# Designing a minibinder against a Hyphomonas monooxygenase

Our target is an antibiotic biosynthesis monooxygenase from Hyphomonas, or possibly one domain of it. The site is a helical stretch and its neighbouring strand, where hydrophobic side chains lie among lysines and arginines. Every structure and outcome here is computed, and nothing has been measured in an assay.

The target sequence: MPCSGNPGCAMKSCRTGPKTRVCRSASTMRWCGTKGANAMIIVTGSVRTRPETAAELVALCRDHCARSRAEDGCIAHNVHADCDDPALLVFIEYWRDMNALKAHFALKESREFVKAARQLSAGGTRMRIFRAEEVKADA

The starting binder, 88 residues long: MSFDDDFRSGSRKGAPSGLRGFIEALENGSLTEIEEASVFVLANFLPYLDDSDEKLIREIEKLPLSPEQRKLADEIVAALYKAVKENQ

Folding the sequences together gives this model.
Amino acid sequence: MPCSGNPGCAMKSCRTGPKTRVCRSASTMRWCGTKGANAMIIVTGSVRTRPETAAELVALCRDHCARSRAEDGCIAHNVHADCDDPALLVFIEYWRDMNALKAHFALKESREFVKAARQLSAGGTRMRIFRAEEVKADA
Amino acid sequence: MSFDDDFRSGSRKGAPSGLRGFIEALENGSLTEIEEASVFVLANFLPYLDDSDEKLIREIEKLPLSPEQRKLADEIVAALYKAVKENQ
Repeated sequence: MPCSGNPGCAMKSCRTGPKTRVCRSASTMRWCGTKGANAMIIVTGSVRTRPETAAELVALCRDHCARSRAEDGCIAHNVHADCDDPALLVFIEYWRDMNALKAHFALKESREFVKAARQLSAGGTRMRIFRAEEVKADA
Repeated sequence: MSFDDDFRSGSRKGAPSGLRGFIEALENGSLTEIEEASVFVLANFLPYLDDSDEKLIREIEKLPLSPEQRKLADEIVAALYKAVKENQ
């Protein structure tokens, strides 16, 4: 798909290499690396299990990650058990841009996950959101 | 103060919570701060919106905003109304 018409994009034929860039013209999304809107987004989150519902919460979290990985703009979405605190589940997510993350949060399934996870958890949830650019060792 | 309380549903205290925090960001914040506030509303408050929140959504629609601020606000207003409707 050609990259064209984006503010700050150098020109209509944005690439000649195999690096893929998807030009999105959807009304809710903007593409192109002009401002902070082009920064990758990293999300870390956590939730604590309680013994009586831990298996159900883990299954819910895994399903949420699987569903999220199919969403447009999701680069990665995984949940991990903390090696030193077996009750702590840690999410690590990579999103193409902030608009992808906003769309993710707005989905009915995501809203339902948040409510269900909080009901099943011991509380103490935390989320951090970072704008980031990956430093490549072999670029 | 505990990092673990930042994701709590509806009962979060001491940080921008719900639509009031977003309105404050719209009135006083940079475009970056407004976007950050919108993300926190969507992540933490959106699942819990109901009919009682509609007054604040209408307040957002009436705020005197610059074109760029209005664009950011309008991007989430549809999601706010949809959540009020769907969370019933």

The binder meets the target mainly through its third helix, with support from its fifth. Each trial modifies the best design so far, which we call the incumbent. Substitutions are always in the binder.

## Trial 1: Phe3Tyr, Arg8Glu, Pro47Glu

We begin with phenylalanine 3 to tyrosine, arginine 8 to glutamate and proline 47 to glutamate. On the target, Phe3 grazes Thr125 and Arg126, Arg8 grazes Arg118, and Pro47 rests against Arg111, Val114 and Lys115.

In our computational screen, binding is predicted to stay about the same, so the incumbent remains. The binder repositions, with Tyr3 meeting target Met127, Glu47 forming a salt bridge to target Lys115, and Glu8 making no lasting contact. Gains and losses may simply cancel.

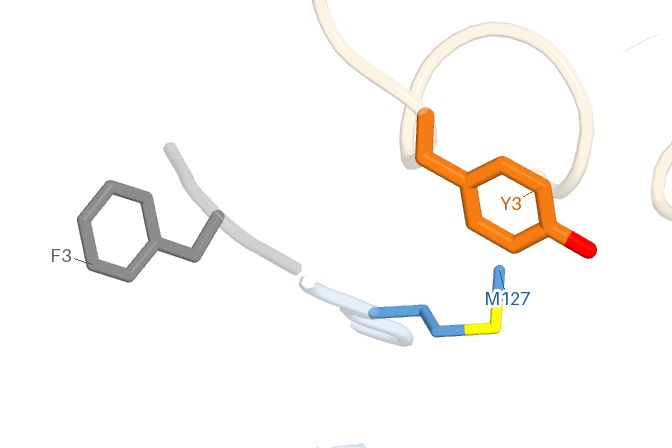
Phenylalanine 3 to tyrosine near target Met127, with the old binder overlaid on the new pose: old side chain gray, new one orange, target residues blue. In every panel, a dashed line is a polar contact in that particular model; the text goes by what most predictions agree on, which may be fewer bonds.

## Trial 2: Phe7Leu, Leu42Glu

Next come phenylalanine 7 to leucine and leucine 42 to glutamate. Phe7 brushes the target's Val114 and Arg118, while Leu42 lies against its Lys102 and Phe105.

Predicted binding is much reduced, and no reliable placement emerges. A charged carboxylate is probably a poor neighbour for that aromatic ring, though we cannot exclude an effect of Leu7.

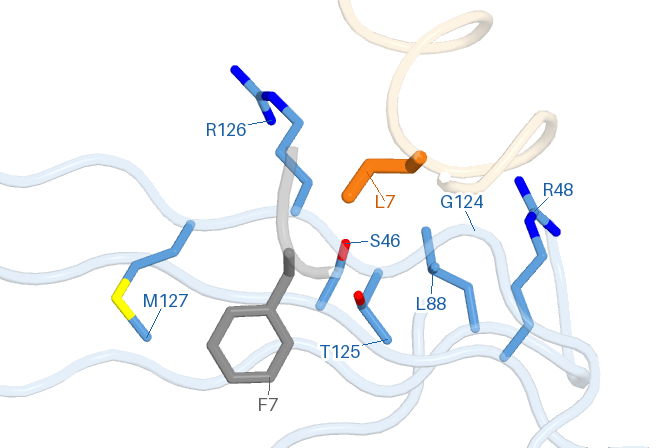
Phenylalanine 7 to leucine, overlaid on the earlier pose near target Thr125, Arg126 and Met127.

## Trial 3: Glu35Met, Glu75Asp

Now take glutamate 35 to methionine and glutamate 75 to aspartate. Both glutamates form salt bridges with target Lys102, and Glu35 also reaches target Met98 and Arg131.

By the model's reckoning, this is a far weaker binder than the incumbent. In an altered pose, Asp75 keeps its bridge, but Met35 retains only Met98. Losing an acid between basic residues is a plausible cause.

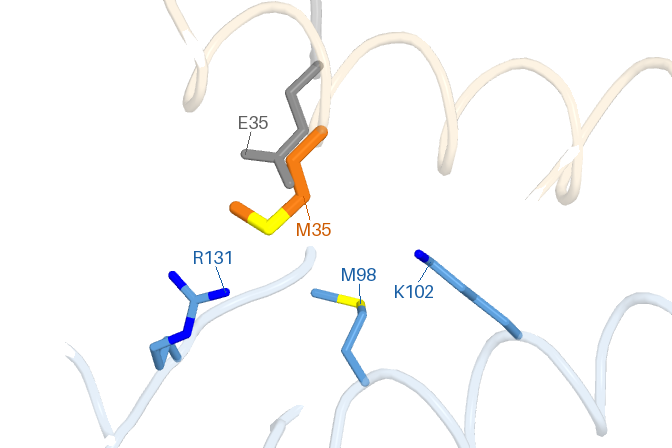
Glutamate 35 to methionine, with target Met98, Lys102 and Arg131.

## Trial 4: Asp4Thr, Glu86Arg

Here we have aspartate 4 to threonine and glutamate 86 to arginine. Asp4 skims the target's Thr125 and Arg126, and Glu86, on the fifth helix, pairs with its Arg111.

The model says the interface weakens sharply. Thr4 has no steady partner, and Arg86 brings positive charge close to target Lys108 and Arg111. Repulsion could explain why the binder moves and its Leu42, Leu46 and Ala83 lose contacts.

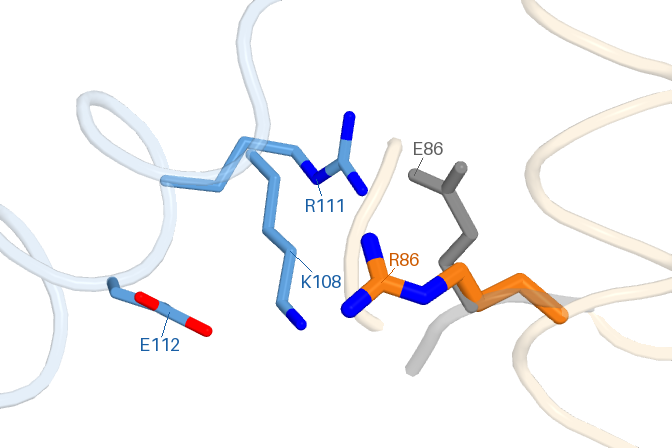
Glutamate 86 to arginine, with target Lys108, Arg111 and Glu112.

## Trial 5: Lys13Glu, Thr32Gln, Leu42Tyr

This trial combines lysine 13 to glutamate, threonine 32 to glutamine and leucine 42 to tyrosine. Lys13 has no regular partner, Thr32 grazes target Arg131, and Leu42 touches target Lys102 and Phe105.

Our screen predicts stronger binding, and all three substitutions enter the new incumbent. Tyr42 keeps leucine's partners and adds target Ala106, while Glu13 and Gln32 change little locally. As the binder resettles, its Glu36 pairs with target Arg131 and its Phe40 meets target Ile129, although Glu35 and Glu75 let go of Lys102. The broader ring may cover the target helix better, but its contribution is not isolated.

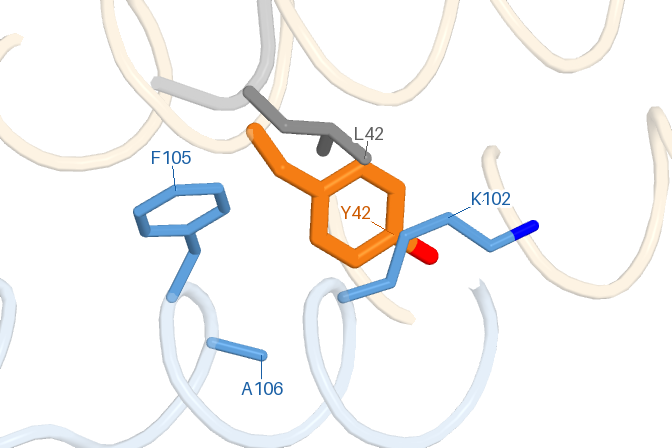
Leucine 42 to tyrosine, with target Lys102, Phe105 and Ala106.

## Trial 6: Phe3Leu, Ser11Asn, Glu68Tyr

We turn to phenylalanine 3 to leucine, serine 11 to asparagine and glutamate 68 to tyrosine. Only Phe3 consistently touches the target, now at Arg128.

Binding is reduced in the prediction. The binder moves, and Leu3 meets target Ile129 while binder Phe40 loses it, perhaps an unfavourable exchange. Asn11 and Tyr68 find no steady partners.

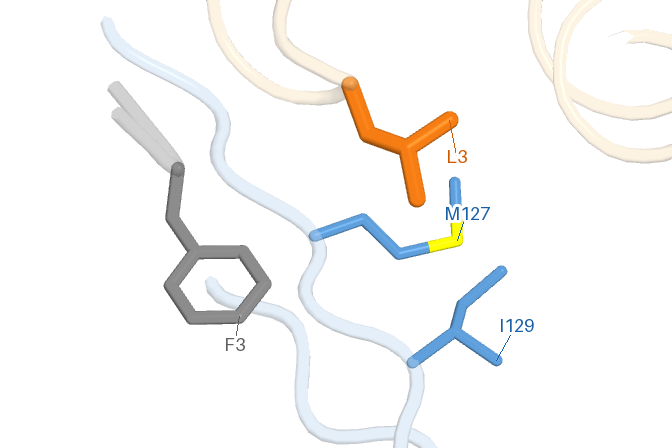
Phenylalanine 3 to leucine near target Met127 and Ile129, with the old binder overlaid on the new pose.

## Trial 7: Ala43Phe, Tyr48Met, Glu86Trp

Consider alanine 43 to phenylalanine, tyrosine 48 to methionine and glutamate 86 to tryptophan. On the target, Ala43 nestles against Phe105 and Met127, Tyr48 leans on Lys115, and Glu86 pairs with Arg111.

As modelled, the variant binds far more weakly than the incumbent, with no dependable pose. A ring may not fit where alanine's methyl group sits, and tryptophan cannot replace a salt bridge.

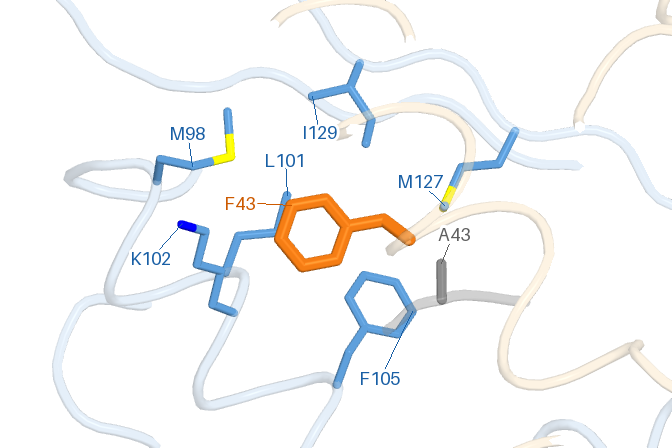
Alanine 43 to phenylalanine, with target residues including Phe105, Met127 and Ile129.

## Trial 8: Glu35Gln, Pro47Leu, Tyr48His

The substitutions are glutamate 35 to glutamine, proline 47 to leucine and tyrosine 48 to histidine. Glu35 now contacts the target's Met98 and Arg131, Pro47 its Arg111, Val114 and Lys115, and Tyr48 that same lysine.

The model indicates a much weaker interface and cannot place the binder with confidence. Removing a charge at one end of the helix while reshaping the other may loosen both.

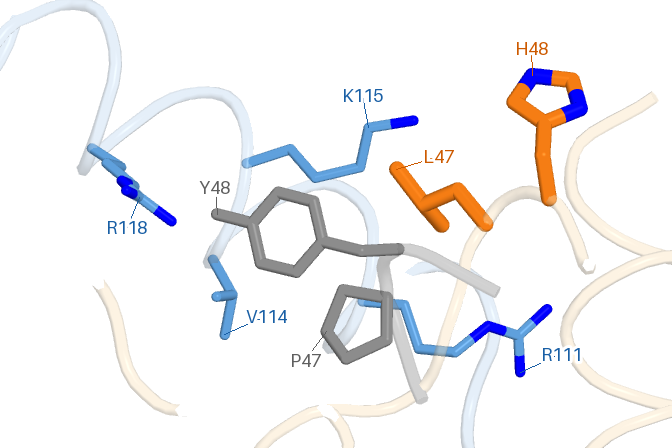
Proline 47 to leucine and tyrosine 48 to histidine, overlaid on the earlier pose near target Arg111, Val114, Lys115 and Arg118.

## Trial 9: Glu35Trp, Phe40Leu, Tyr48Val

Next are glutamate 35 to tryptophan, phenylalanine 40 to leucine and tyrosine 48 to valine. The original residues touch the target at Met98 and Arg131, at Ile129, and at Lys115, respectively.

Our screen predicts a large loss of binding, with no trustworthy arrangement to inspect. Presumably the missing acid, the smaller side chains at 40 and 48, or both are responsible.

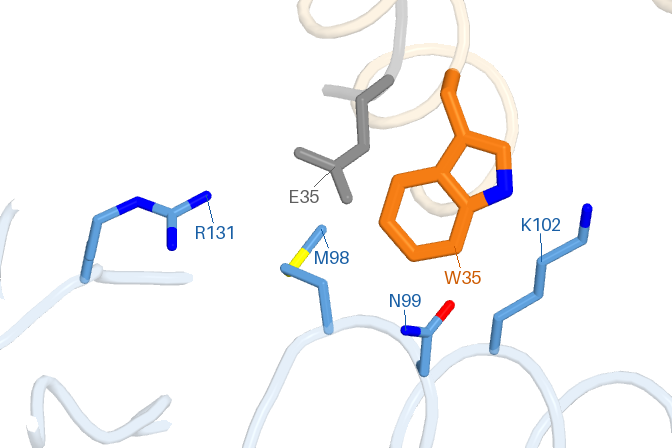
Glutamate 35 to tryptophan, with target Met98, Asn99, Lys102 and Arg131.

## Trial 10: Glu35Leu, Phe40Tyr, Tyr48Gln

At the same positions, we have glutamate 35 to leucine, phenylalanine 40 to tyrosine and tyrosine 48 to glutamine. Again, their target partners are Met98 and Arg131, Ile129, and Lys115.

Computed binding falls steeply. Yet in a changed pose, Leu35 touches target Met98 and Lys102, Tyr40 spans Met127 and Ile129, and Gln48 hydrogen-bonds to Arg118. Binder Glu75 even regains Lys102. These gains apparently fail to offset the losses, which include position 35's salt bridge and binder Asn87's hydrogen bond to Arg111.

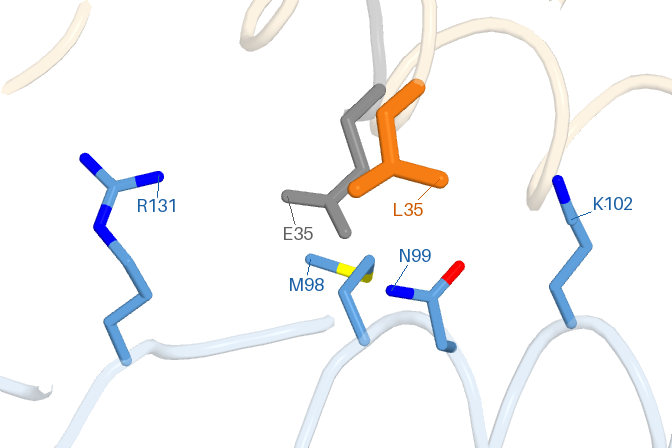
Glutamate 35 to leucine, with target Met98, Asn99, Lys102 and Arg131.

## Trial 11: Glu35Asp, Ile76Leu

Now for glutamate 35 to aspartate and isoleucine 76 to leucine. Glu35 lies against target Met98 and pairs with Arg131, while Ile76 has no steady target contact.

By the model's reckoning, this is a stronger binder, and it becomes the incumbent with both substitutions. Asp35 trades its predecessor's partners for a salt bridge to target Lys102, and binder Gly10 gains a backbone hydrogen bond to target Arg118. With binder Glu36 already serving Arg131, the shorter acid may spread the charge pairing more usefully. Leu76 stays off the interface but could act indirectly.

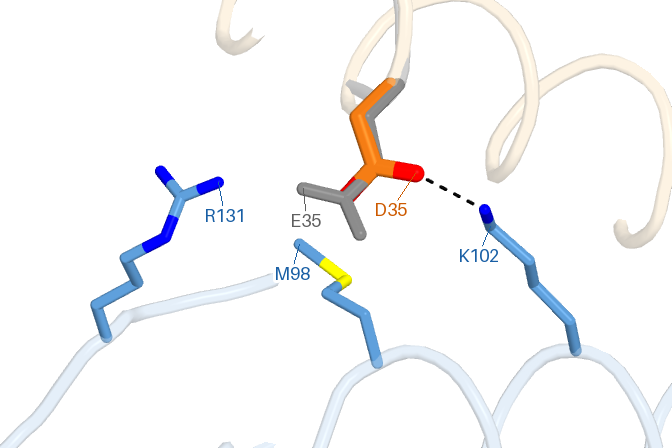
Glutamate 35 to aspartate, with target Met98, Lys102 and Arg131.

## Trial 12: Gln32Phe, Val39Ala, Ala43Phe

Take glutamine 32 to phenylalanine, valine 39 to alanine and alanine 43 to phenylalanine. Gln32 rests on target Arg131. Val39 sits among the target's Met98, Leu101, Lys102, Phe105 and Ile129, and Ala43 against its Phe105 and Met127.

The model says the interface is greatly weakened, and offers no credible pose. The changes probably leave a hollow at 39 and crowd 43, spoiling the hydrophobic fit.

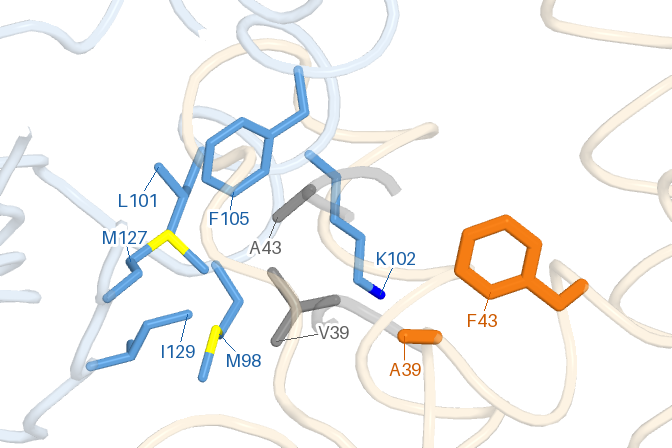
Valine 39 to alanine and alanine 43 to phenylalanine, overlaid on the earlier pose near target Leu101, Phe105, Met127 and Ile129.

## Trial 13: Ala43Asp, Pro47Thr, Tyr48Ile

Here the substitutions are alanine 43 to aspartate, proline 47 to threonine and tyrosine 48 to isoleucine. Ala43 faces target Phe105 and Met127, while the other two share target Lys115, and Pro47 also touches Arg111 and Val114.

Binding is predicted to weaken severely in our screen, and the docking is uncertain. Burying aspartate against nonpolar side chains is likely costly, though the other changes may contribute.

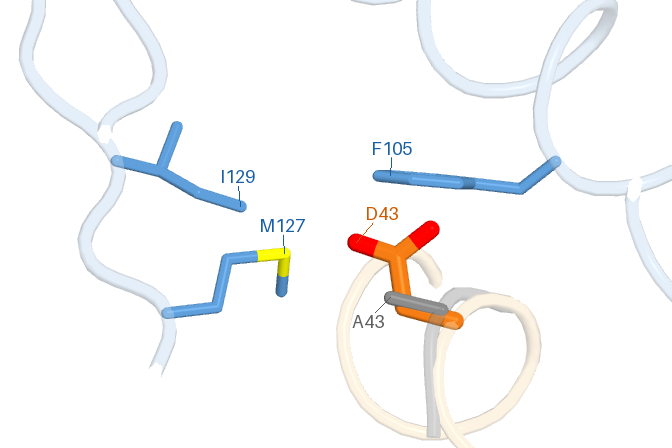
Alanine 43 to aspartate, overlaid on the earlier pose near target Phe105, Met127 and Ile129.

## Trial 14: Ser38Trp, Ala83Asp

We come to serine 38 to tryptophan and alanine 83 to aspartate. Ser38 just reaches target Lys102, and Ala83 sits against target Arg111.

Predicted binding is much reduced. Trp38 lies along Lys102 and Asp83 forms a salt bridge with Arg111, which both look attractive. But the binder moves, and its Gly10, Tyr42 and Leu46 lose Arg118, Lys102 and Ala106, respectively. The larger side chains may be displacing better contacts.

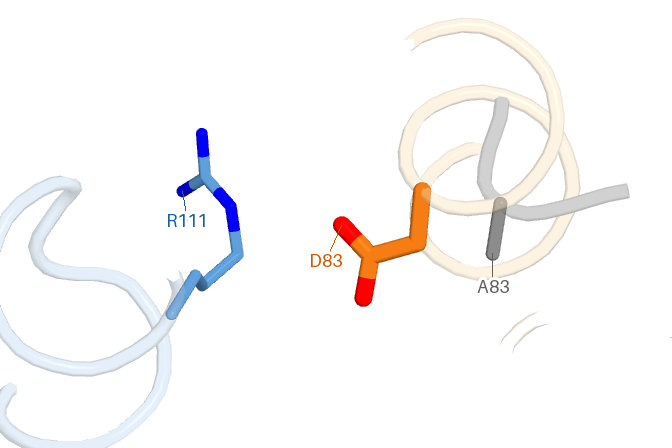
Alanine 83 to aspartate beside target Arg111, with the old binder overlaid on the new pose.

## Trial 15: Gly18Ala, Gly21Leu

On the second helix, we have glycine 18 to alanine and glycine 21 to leucine. Neither glycine has a regular target contact.

The model rates this about as good a binder as the incumbent, which we keep. Both new side chains stay clear of the target, which may explain the tolerance. Binder Glu86 gains packing against target Lys108, while Val39 loses Leu101, Phe105 and Ile129 without an evident net penalty.

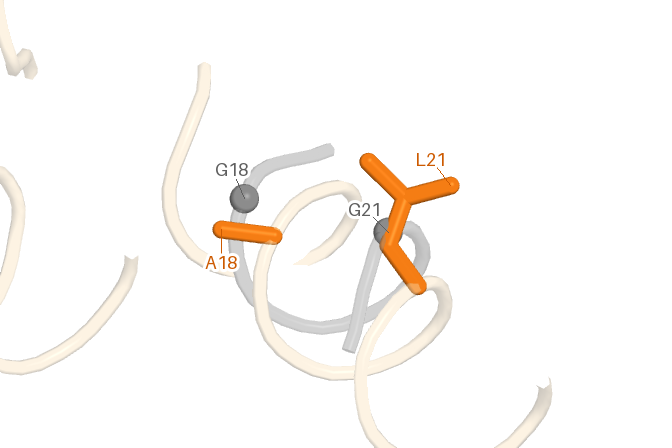
Glycine 18 to alanine and glycine 21 to leucine, with no target residue close enough to show.

## Trial 16: Gln32Ile, Ser38Trp, Asn87Trp

Consider glutamine 32 to isoleucine, serine 38 to tryptophan and asparagine 87 to tryptophan. Gln32 rests on the target's Arg131, while Ser38 and Asn87 lightly touch its Lys102 and Arg111.

The model says the interface weakens drastically, leaving no convincing placement. Bulky hydrophobic groups may suit this charged rim poorly, but we cannot single one out.

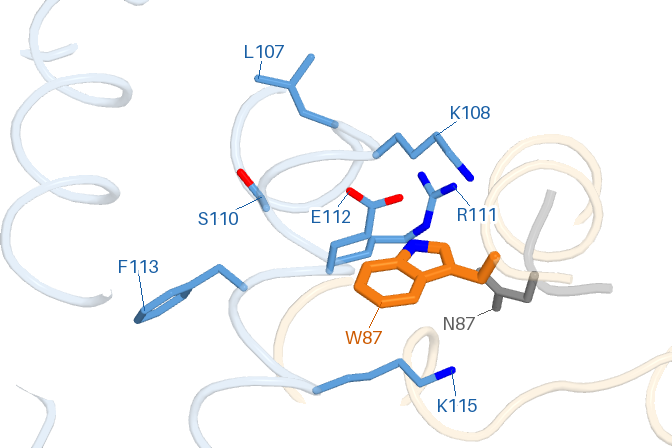
Asparagine 87 to tryptophan, overlaid on the earlier pose near target Lys108, Arg111 and Glu112.

## Trial 17: Leu46Asp, Pro47Lys, Glu86Tyr

Next are leucine 46 to aspartate, proline 47 to lysine and glutamate 86 to tyrosine. All three originals contact target Arg111. Leu46 also touches Ala106, Pro47 touches Val114 and Lys115, and Glu86 has a backbone hydrogen bond with Lys108.

Our screen predicts weaker binding. The binder reorients, so that Asp46 pairs with target Arg118, Lys47 only grazes it, and Tyr86 disengages. Binder Phe45 moves against Arg111, but probably cannot replace the former grip.

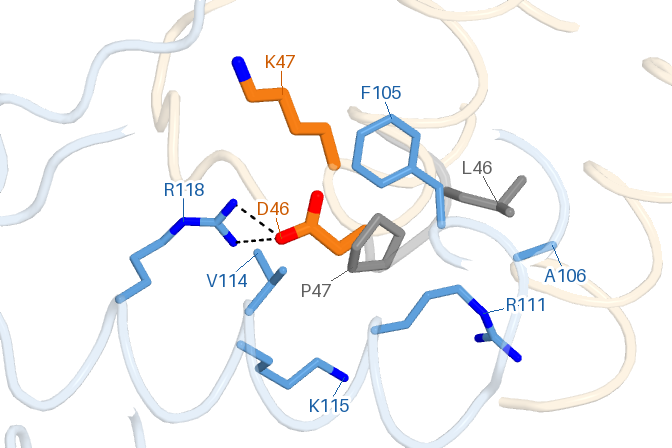
Leucine 46 to aspartate and proline 47 to lysine, with target residues including Arg111, Lys115 and Arg118.

## Trial 18: Phe40Tyr, Glu86Leu

Take phenylalanine 40 to tyrosine and glutamate 86 to leucine. Phe40 covers the target's Met127 and Ile129, and Glu86 engages its Lys108 and Arg111.

Binding, as computed, drops sharply. In an altered pose, Tyr40 keeps the same partners, while Leu86 touches Arg111 without pairing with its charge and binder Ala83 loses it. The missing salt bridge is a likely cause, although tyrosine's hydroxyl could also matter.

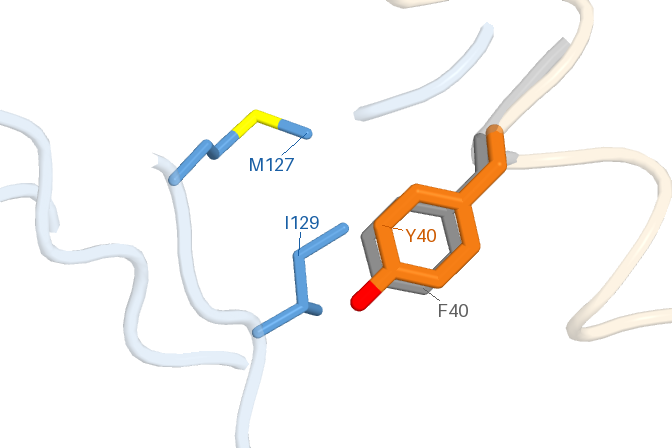
Phenylalanine 40 to tyrosine, with target Met127 and Ile129.

## What this target wants from a binder

The best design comes from trial 11, carrying Glu13, Gln32, Asp35, Tyr42 and Leu76. It is predicted to bind better than the start, with a confidently modelled interface.

Its sequence: MSFDDDFRSGSREGAPSGLRGFIEALENGSLQEIDEASVFVYANFLPYLDDSDEKLIREIEKLPLSPEQRKLADELVAALYKAVKENQ

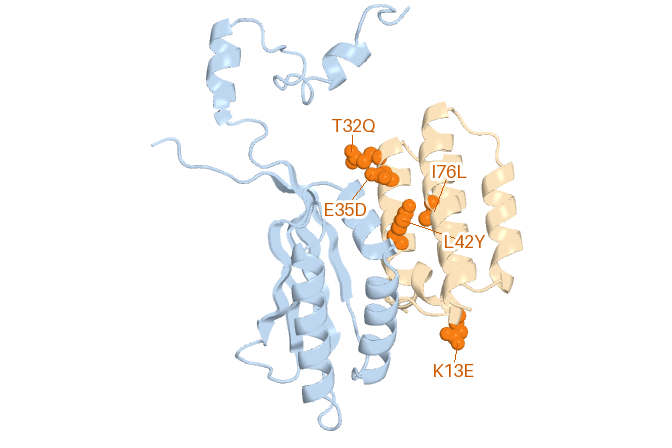
The final complex, with the target pale blue, the binder pale orange, and side chains that differ from the start as orange spheres.

Substitutions always came in groups, so these preferences are inferences. The predictions favor a close-fitting hydrophobic face on the binder's third helix: Val39 and a small Ala43 against target Phe105 and its neighbours, Phe40 over Met127 and Ile129, and aromatic Tyr42 with Leu46 along the target helix. Beside target Lys115, they favor keeping Tyr48 and Pro47, although glutamate at 47 is tolerated in one combination.

Around that face, they favor acids matched to the target's basic residues: Asp35 for Lys102, Glu36 for Arg131 and Glu86 for Arg111. Every variant that removes the acid at 35 or 86 is predicted to bind more weakly.

They disfavor charge at 42, 43 or 46, bulk at 38 or 43, and positive charge at 86. Even a new salt bridge, as at 83, can accompany weaker predicted binding when the surrounding fit is disturbed.